Shaping a nanobody against a Xanthobacter phage tail assembly protein

Our target is a phage tail assembly protein from Xanthobacter, or possibly one domain of it. The site is a helical stretch near its C-terminus, together with neighbouring strands and a loop. Everything we conclude about binding comes from computed structures and computed outcomes, not from measurement.

The target sequence: MASTTITLDEPVLGHGGEIRTLTVREPKGHEFFEFGEPFSHARNPDGTIYSIEIDGVLKKYVAACVENAGEPELMRLCLADAMAVKDAVLGFFTGARLKNSAKSATS

The starting nanobody: QVQLQESGGGLVQPGGSLRLSCAASGFTFSKSSMRWYRQAPGEEREFVAFINSSGKVTNYADSVKGRFTISRDNGKNTLYLQMNSLKPEDTAVYFCVAILDQIVPSWGQGTQVTVSS

This is the structural model for those sequences.
Amino acid sequence: MASTTITLDEPVLGHGGEIRTLTVREPKGHEFFEFGEPFSHARNPDGTIYSIEIDGVLKKYVAACVENAGEPELMRLCLADAMAVKDAVLGFFTGARLKNSAKSATS
Amino acid sequence: QVQLQESGGGLVQPGGSLRLSCAASGFTFSKSSMRWYRQAPGEEREFVAFINSSGKVTNYADSVKGRFTISRDNGKNTLYLQMNSLKPEDTAVYFCVAILDQIVPSWGQGTQVTVSS
């Protein structure tokens, strides 16, 4: 199972002492079925497509997938570190889609 | 038009090092996460490394952890892969990959890495 380690710019204090790194595991299939997509597609007026993050869903994945910190520690993250956690979670979803593209990507 | 061009591949002996580069153009590199994949003959492409847009968040396949380092220079629109302690199992074509708008993958042409005694 894949995981991402994040070195915090500003460590936070947990019950077991100072937390300097977070471990973010890949979401499980049953979590995807329960929580749903963390982003959706939207259309610009010129017809191009972009992604919109779904914050309520993303929060559920952050809570489930950060292995060495709970909500109290997560609520104390500085902005840069919180964005890094979000990027790690979203990275697993884009990676999963890319894995399907990699299997079907032929020249 | 998105372009990704890998370079730095070659022939190296086991235990050696190589540094791959990927020059990017045609999109906002500094706002995109980037990945390295590789493909050995007769196999599917496999994930090697991930880096987020700022470079702060990285992730690696277990087979390369501790030996490979992904990095980026957003001022030069260039992605890197430092490959140390190379093994014959690392022999593959290495691709850089961008996912535009978190949806649309764009692949480079690849650079060959061969690790042989």
């Amino acid at each position: 199972m894949a995981s991402t380690t994040i070195t915090l710019d500003e460590p936070v204090l947990g019950h077991g002492g100072e937390i300097r790194t977070l471990t973010v595991r890949e979401p499980k299939g049953h979590e995807f079925f329960e929580f749903g997509e963390p982003f959706s597609h939207a259309r610009n007026p010129d017809g191009t497509i972009y992604s919109i993050e779904i914050d309520g869903v993303l929060k559920k994945y952050v809570a489930a997938c950060v292995e060495n910190a709970g909500e109290p520690e997560l609520m104390r993250l500085c902005l840069a570190d919180a964005m890094a956690v979000k990027d790690a979670v979203l990275g697993f979803f884009t990676g999963a889609r890319l894995k399907n593209s990699a299997k079907s990507a032929t020249s | 038009q998105v372009q990704l061009q890998e370079s730095g591949g070659g022939l190296v002996q086991p235990g050696g090092s190589l540094r791959l580069s990927c020059a990017a153009s045609g999109f906002t590199f500094s706002k995109s996460s980037m990945r390295w994949y590789r493909q050995a003959p007769g196999e599917e492409r496999e994930f090697v490394a991930f880096i987020n847009s700022s470079g702060k968040v990285t992730n690696y396949a277990d087979s390369v952890k501790g030996r490979f380092t992904i990095s980026r220079d957003n001022g030069k629109n260039t992605l890197y892969l430092q490959m140390n302690s190379l093994k014959p199992e690392d022999t593959a074509v290495y691709f850089c990959v961008a996912i535009l708008d978190q949806i649309v993958p764009s692949w480079g042409q690849g650079t060959q890495v061969t690790v042989s005694s």

We number each chain sequentially, without an antibody numbering scheme. In the starting model, the nanobody's CDR2 sits by target D9, D81 and D87, while CDR1, CDR3 and part of the framework lie along the helix around target T94 and L98. Every substitution is in the binder, and we compare each variant with the parent sequence, meaning the best design so far.

1. The binder bearing R35->I is predicted to stick far worse than the parent sequence. This CDR1 arginine hydrogen-bonds to target T94 and the backbone of G91, and also packs against T94. Isoleucine cannot make those bonds, and the variant finds no reliable placement, suggesting that the arginine is an anchor. We keep it.

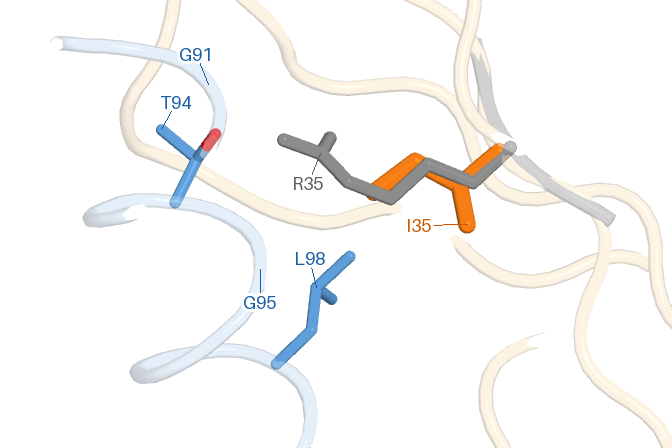
R35->I beside target G91, T94, G95 and L98, with the old side chain gray, the new one orange and target residues blue. The close-ups each come from a single predicted structure, whose polar contacts are dashed; only those that persist from model to model count as bonds in the text.

2. Should the binder carry N59->M, its affinity is expected to rise. In CDR2, the asparagine only grazes target A2, S3, T4 and F92. Methionine settles against target T4, A88 and F92, and binder T58 gains a backbone hydrogen bond to T4. A flexible, nonpolar chain seems to suit this largely hydrophobic patch. This becomes the parent sequence.

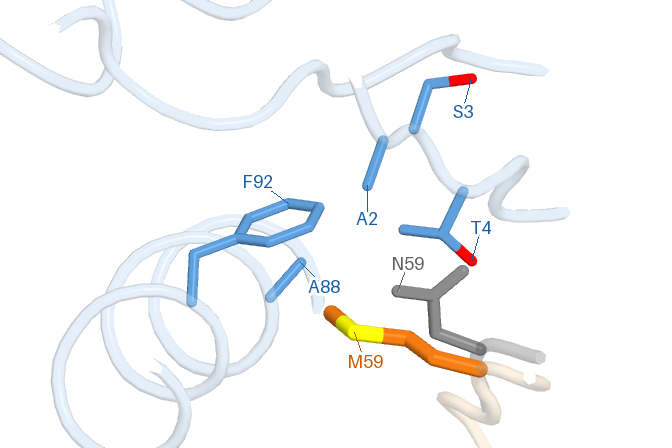
N59->M with target T4, A88 and F92.

3. The binder is changed in CDR3 by Q102->L and P105->F, and the prediction is enhanced binding. Leucine keeps the glutamine's contacts with target F39 and T94 and adds S51 and L90. Phenylalanine covers target R97 as well as the L98 that proline touched. Binder D101 rearranges its hydrogen bonding to target S51, while binder R35 and I99 lose some packing. Broader nonpolar coverage probably helps, though we cannot divide the credit. Both substitutions go forward.

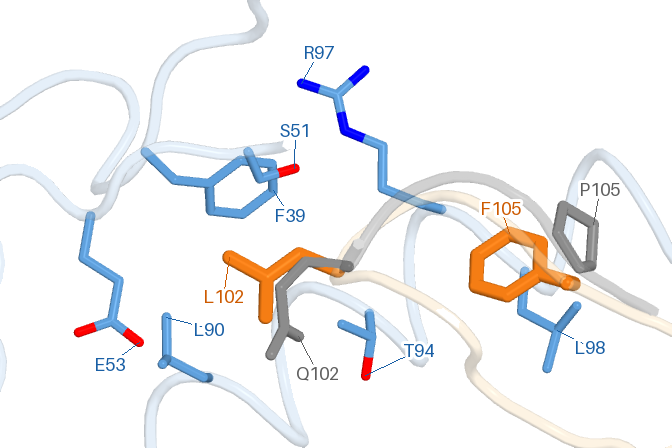
Q102->L and P105->F with target F39, S51, L90, T94, R97 and L98.

4. Carrying N52->R and L102->H, the binder is expected to attach much less firmly. In the parent, N52 of CDR2 hydrogen-bonds to and packs against target D87, and L102 lies on a mostly nonpolar patch around target F39. The variant has no convincing bound arrangement, so this pair alone cannot tell us whether the longer arginine or the more polar histidine is responsible. Neither stays.

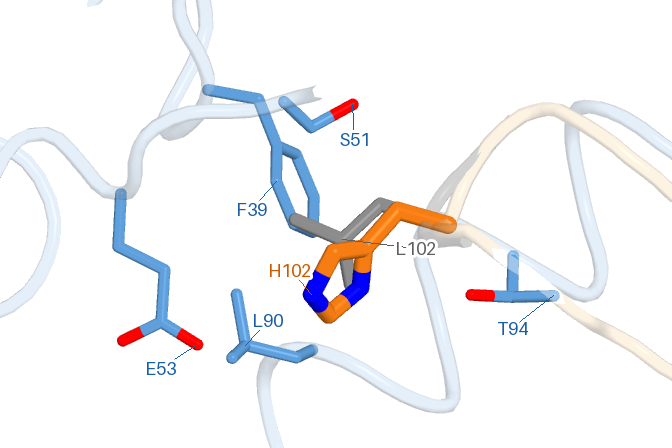
L102->H with target F39, S51, E53, L90 and T94.

5. The computed verdict for T58->N is essentially no change. Both residues hydrogen-bond to target T4 through their own backbone, which probably explains why the side chain matters little at this CDR2 position. The parent sequence stands.

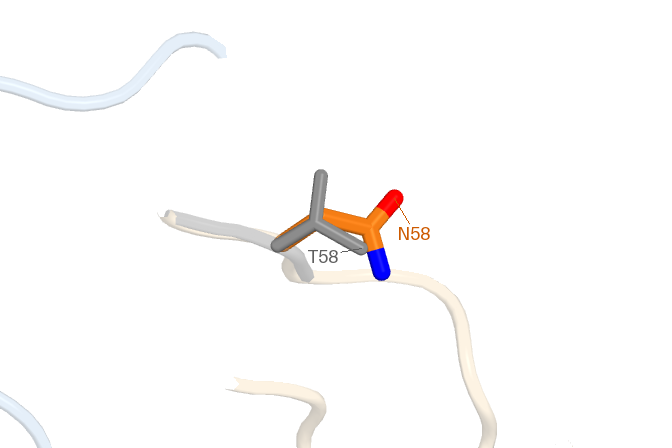
T58->N, with no target residue close enough to be drawn.

6. In the K56->Y variant, predicted recognition of the target is much poorer. The CDR2 lysine forms salt bridges with target D9 and D81, hydrogen-bonds to the backbone of T7 and packs on A84. Tyrosine still reaches all four through hydrogen bonds or packing, but the salt bridges are gone, and binder V57 loses target I6. We infer that this acidic corner wants a positive charge, and we keep lysine.

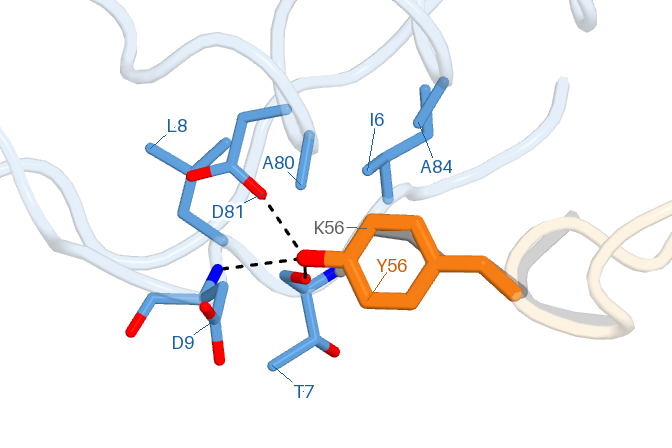
K56->Y with target T7, D9, D81 and A84.

7. The binder bearing F50->H and M59->K is predicted to hold on far worse than its parent. Both positions are in CDR2. Phenylalanine rested on target G91, where histidine makes no lasting contact, and lysine merely brushes the target's S3, T4 and F92 in place of methionine's packing. Binder N52 also loses target D87, and binder R35 its bond to T94. Putting polar groups over nonpolar surface may loosen the whole region. We discard both.

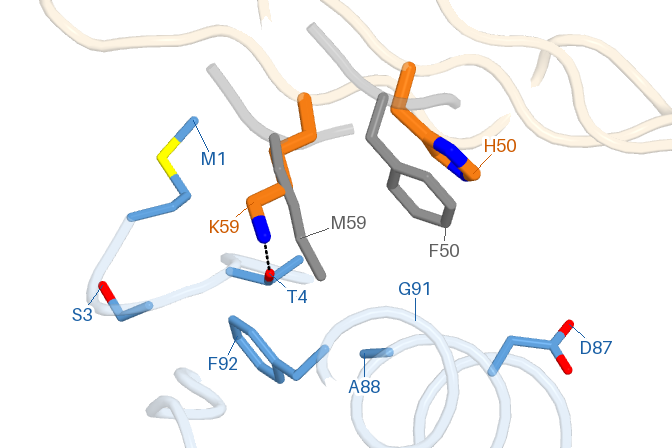
F50->H and M59->K with target T4, A88, G91 and F92.

8. Should the binder carry N52->D and K56->N, its predicted affinity falls steeply. No dependable complex emerges, so we reason from the parent: aspartate would put a negative charge beside target D87, and asparagine would remove the positive charge between target D9 and D81. Either could hurt on so acidic a surface, and neither is kept.

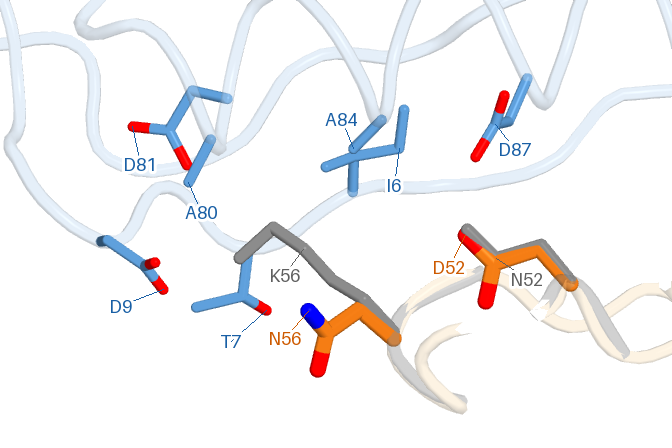
N52->D and K56->N near target D9, D81 and D87, with the variant laid onto the earlier design's pose.

9. The binder is changed by V57->L and L102->E, and what follows in the model is severe impairment. In CDR2, leucine keeps valine's contacts with target I6 and A88 but trades A84 for D87. Glutamate at 102 keeps target F39 and S51, loses L90 and T94, and brings a negative charge near target E53. Binder F50 leaves target G91, and binder R35 swaps its hydrogen bond to T94 for packing. Shape and charge may both contribute, and the parent is unchanged.

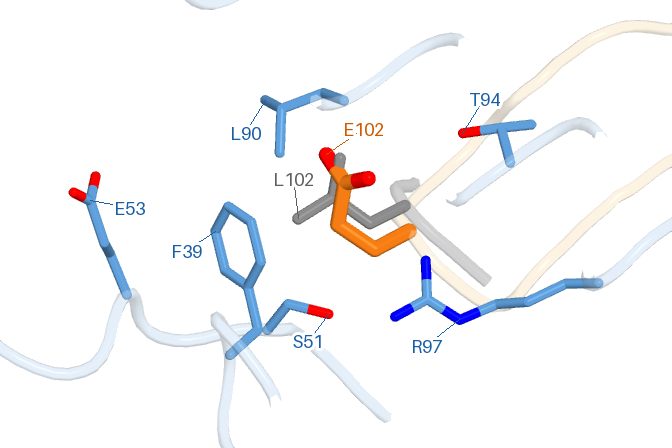
L102->E with target F39, S51, E53, L90 and T94.

10. Carrying V57->I, the binder is predicted to attach far less firmly. Valine fits against target I6, A84 and A88, whereas isoleucine, just one carbon larger, retains only A84. The disturbance spreads: binder R35 loses its bond to target T94, binder F50 its contact with G91, and binder N52 its packing on D87. The space appears too tight for anything bigger, which would also fit the leucine variant. Valine stays.

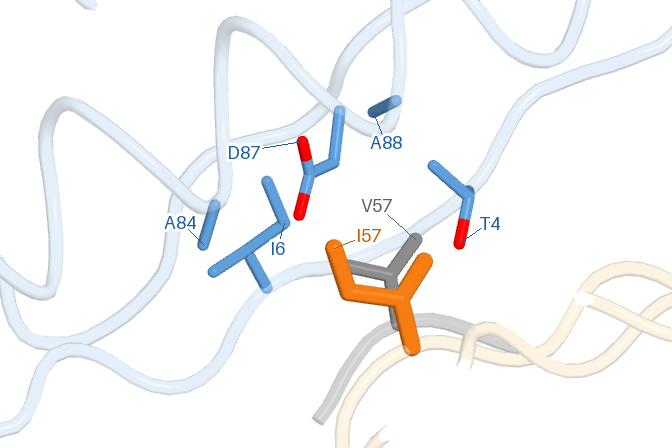
V57->I with target I6, A84 and A88.

11. The computed call for M59->F with L102->F is a large loss. The ring at 59 keeps target T4 and F92 and trades A88 for G91. The ring at 102 keeps target F39, S51 and L90 and trades T94 for E53. These modest shifts do not explain so large a drop, though rigid rings may fit less well than aliphatic chains. We take neither.

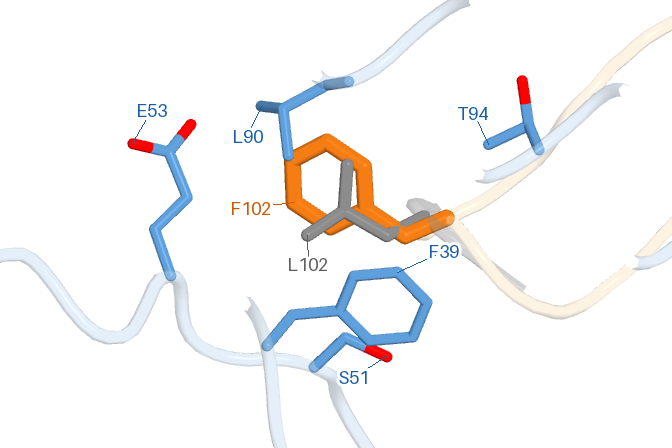
L102->F with target F39, S51, E53, L90 and T94.

12. In the N52->R variant, modelled recognition is far poorer than in the parent. Arginine might look like a natural partner for target D87, yet with the asparagine's hydrogen bond and packing removed, no trustworthy placement remains. Probably the long side chain has no room. This substitution alone could account for the loss in variant 4, leaving histidine at 102 unjudged. We keep asparagine.

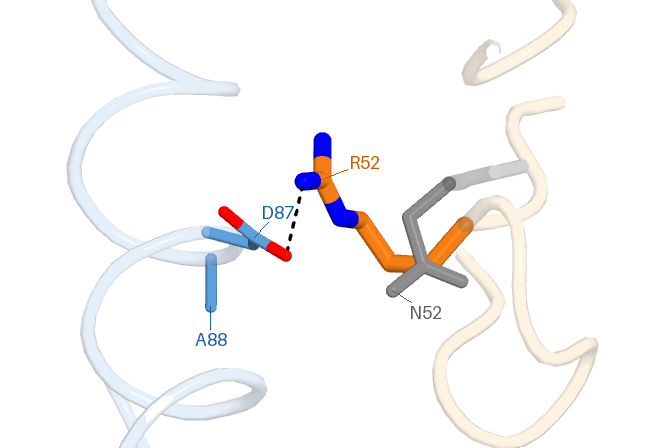
N52->R with target D87 and A88.

13. The binder bearing I99->E and I103->L, both in CDR3, is predicted to stick better than the parent sequence. Isoleucine 99 was only skimming target T94 and L98, and glutamate now packs on T94. Leucine 103 keeps target F39 and R97 and exchanges H41 for T94. Binder M59 adds target G91 and binder L102 adds target I52, while binder V97 and D101 give up some contacts. The loop may sit more snugly around T94, but neither substitution is tested alone. Together they enter the parent sequence.

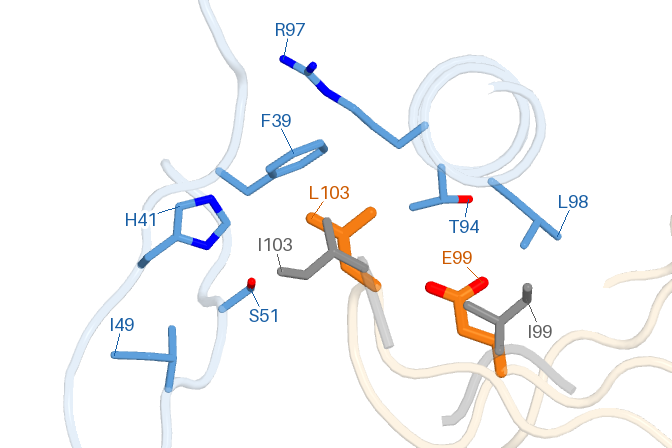
I99->E and I103->L with target F39, H41, T94, R97 and L98.

14. Should the binder carry T58->S, its affinity is expected to hold about steady. The backbone hydrogen bond to target T4 survives, as it does with asparagine, again suggesting that the main chain does the work. The parent keeps threonine.

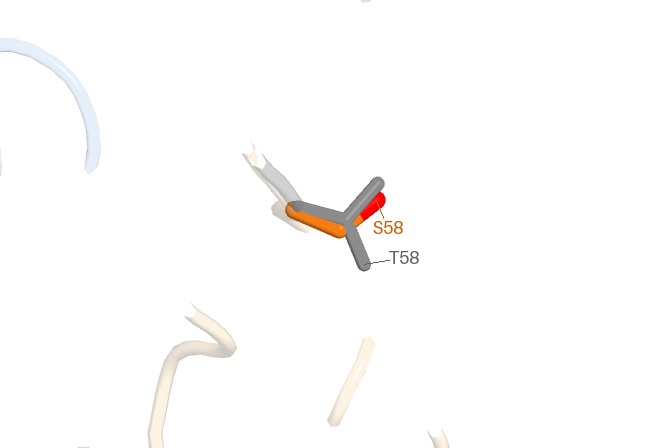
T58->S, with no target residue near enough to show.

15. The binder is changed by K56->R, with no appreciable net effect on predicted binding. Arginine preserves the salt bridges to target D9 and D81 and the bond to the T7 backbone. It gives up packing on target A84 and gains a hydrogen bond to the backbone of A80. Set beside tyrosine, this supports charge as the requirement. Lysine remains in the parent.

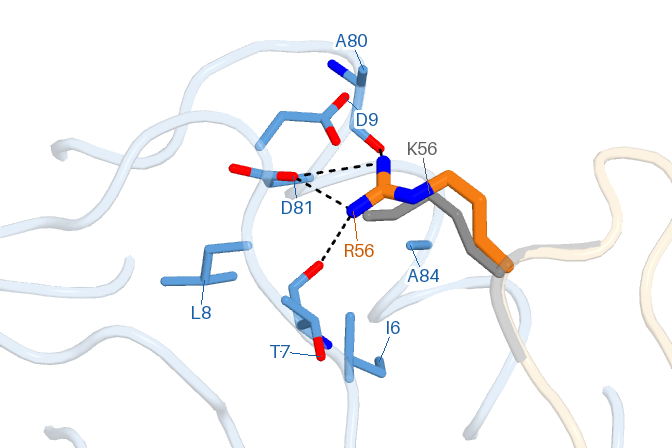
K56->R with target T7, D9, A80, D81 and A84.

16. Carrying E99->Y and F105->L, the binder is expected to attach much less firmly. Tyrosine keeps glutamate's contact with target T94 and adds L98. But leucine makes no persistent contact where phenylalanine covered both of those residues. Binder L102 also loses target S51 and I52, and binder L103 loses F39. The ring at 105 may brace CDR3, although the tyrosine could be disruptive too. Both are dropped.

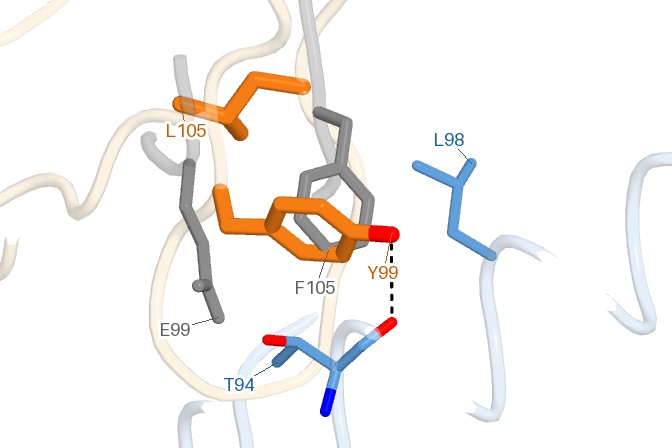
E99->Y and F105->L with target T94 and L98.

17. The predicted call for R35->T with V97->L is a heavy loss. Valine 97, in CDR3, hardly reaches target L98, while R35 supplies hydrogen bonds to target G91 and T94 that threonine is probably too short to make. No credible complex forms. The likeness to variant 1 points toward the missing arginine, without clearing the leucine. The parent stands.

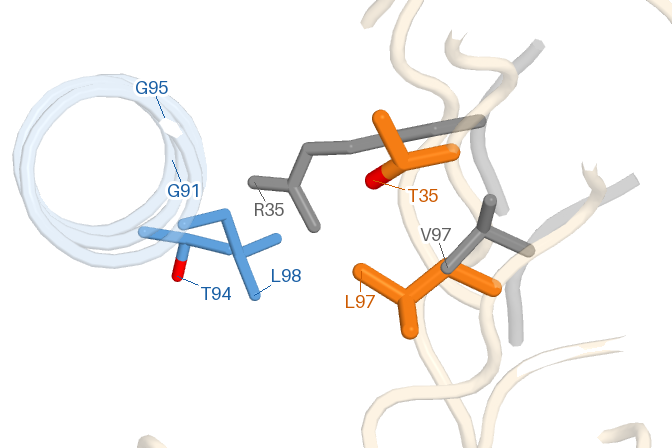
R35->T and V97->L with target G91, T94, G95 and L98.

18. In the L103->E and F105->P variant, predicted recognition is much poorer. Leucine packed against target F39, T94 and R97, whereas glutamate only grazes target I49. Proline keeps target L98 but not T94, and binder L102 loses target S51 and I52. CDR3 seems to have shed much of its nonpolar grip, so we retain neither substitution.

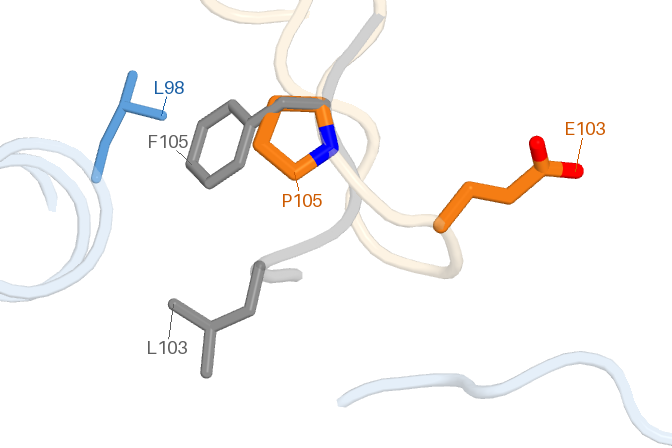
L103->E and F105->P with target L98, the old binder laid onto the new pose.

19. The binder bearing M59->N and F105->P is predicted to stick far worse than the parent sequence. Both restore starting residues. Asparagine gives up methionine's packing on target T4, A88, G91 and F92 for glancing contacts, and binder T58 loses its backbone bond to T4, reversing the gain of variant 2. Proline again touches only target L98. A few new contacts elsewhere in CDR3 apparently cannot compensate, and the parent is retained.

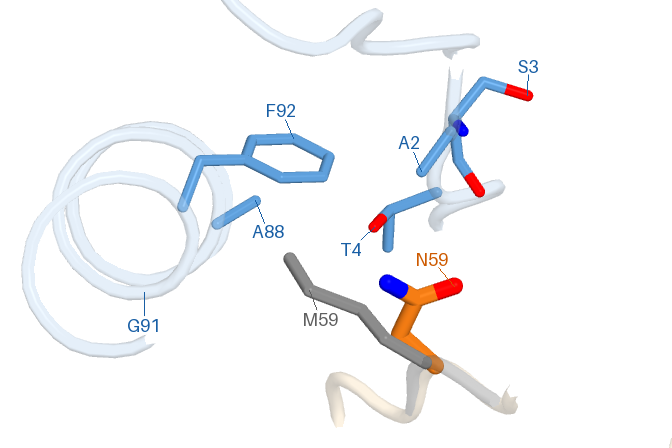
M59->N with target T4, A88, G91 and F92.

The best design is therefore variant 13, which carries N59->M, I99->E, Q102->L, I103->L and P105->F. It is predicted to bind far better than the starting nanobody, and its interface is modelled with confidence.

Its sequence: QVQLQESGGGLVQPGGSLRLSCAASGFTFSKSSMRWYRQAPGEEREFVAFINSSGKVTMYADSVKGRFTISRDNGKNTLYLQMNSLKPEDTAVYFCVAELDLLVFSWGQGTQVTVSS

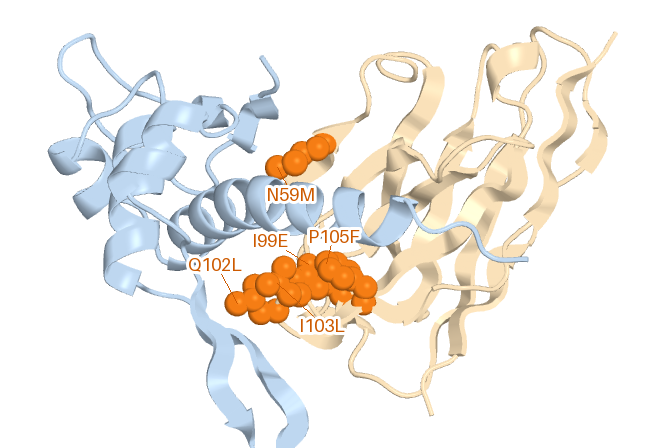
The final complex, with the target pale blue, the binder pale orange and the side chains that differ from the start as orange spheres.

So what does this target want? The predictions favor three polar anchors on the binder: arginine at 35 for target G91 and T94, a compact asparagine at 52 for target D87, and lysine or arginine at 56 for target D9 and D81. Beside these, they favor a small valine at 57 and a flexible, nonpolar methionine at 59. Position 58 bonds through its backbone and accepts threonine, serine or asparagine. Binder F50 rests on target G91, and framework Y37, E44 and W107 lie along the target's helix, though none of these four is tested alone.

In CDR3, the predictions favor leucines at 102 and 103 against target F39 and its neighbours, phenylalanine at 105 over target T94 and L98, and glutamate at 99 against T94, with the caution that these arrive in pairs. They argue against removing the positive charge at 35 or 56, adding bulk at 52 or 57, and making 59 polar. Less certainly, they also disfavor rings at 59 and 102, acids at 102 and 103, and a smaller side chain at 105.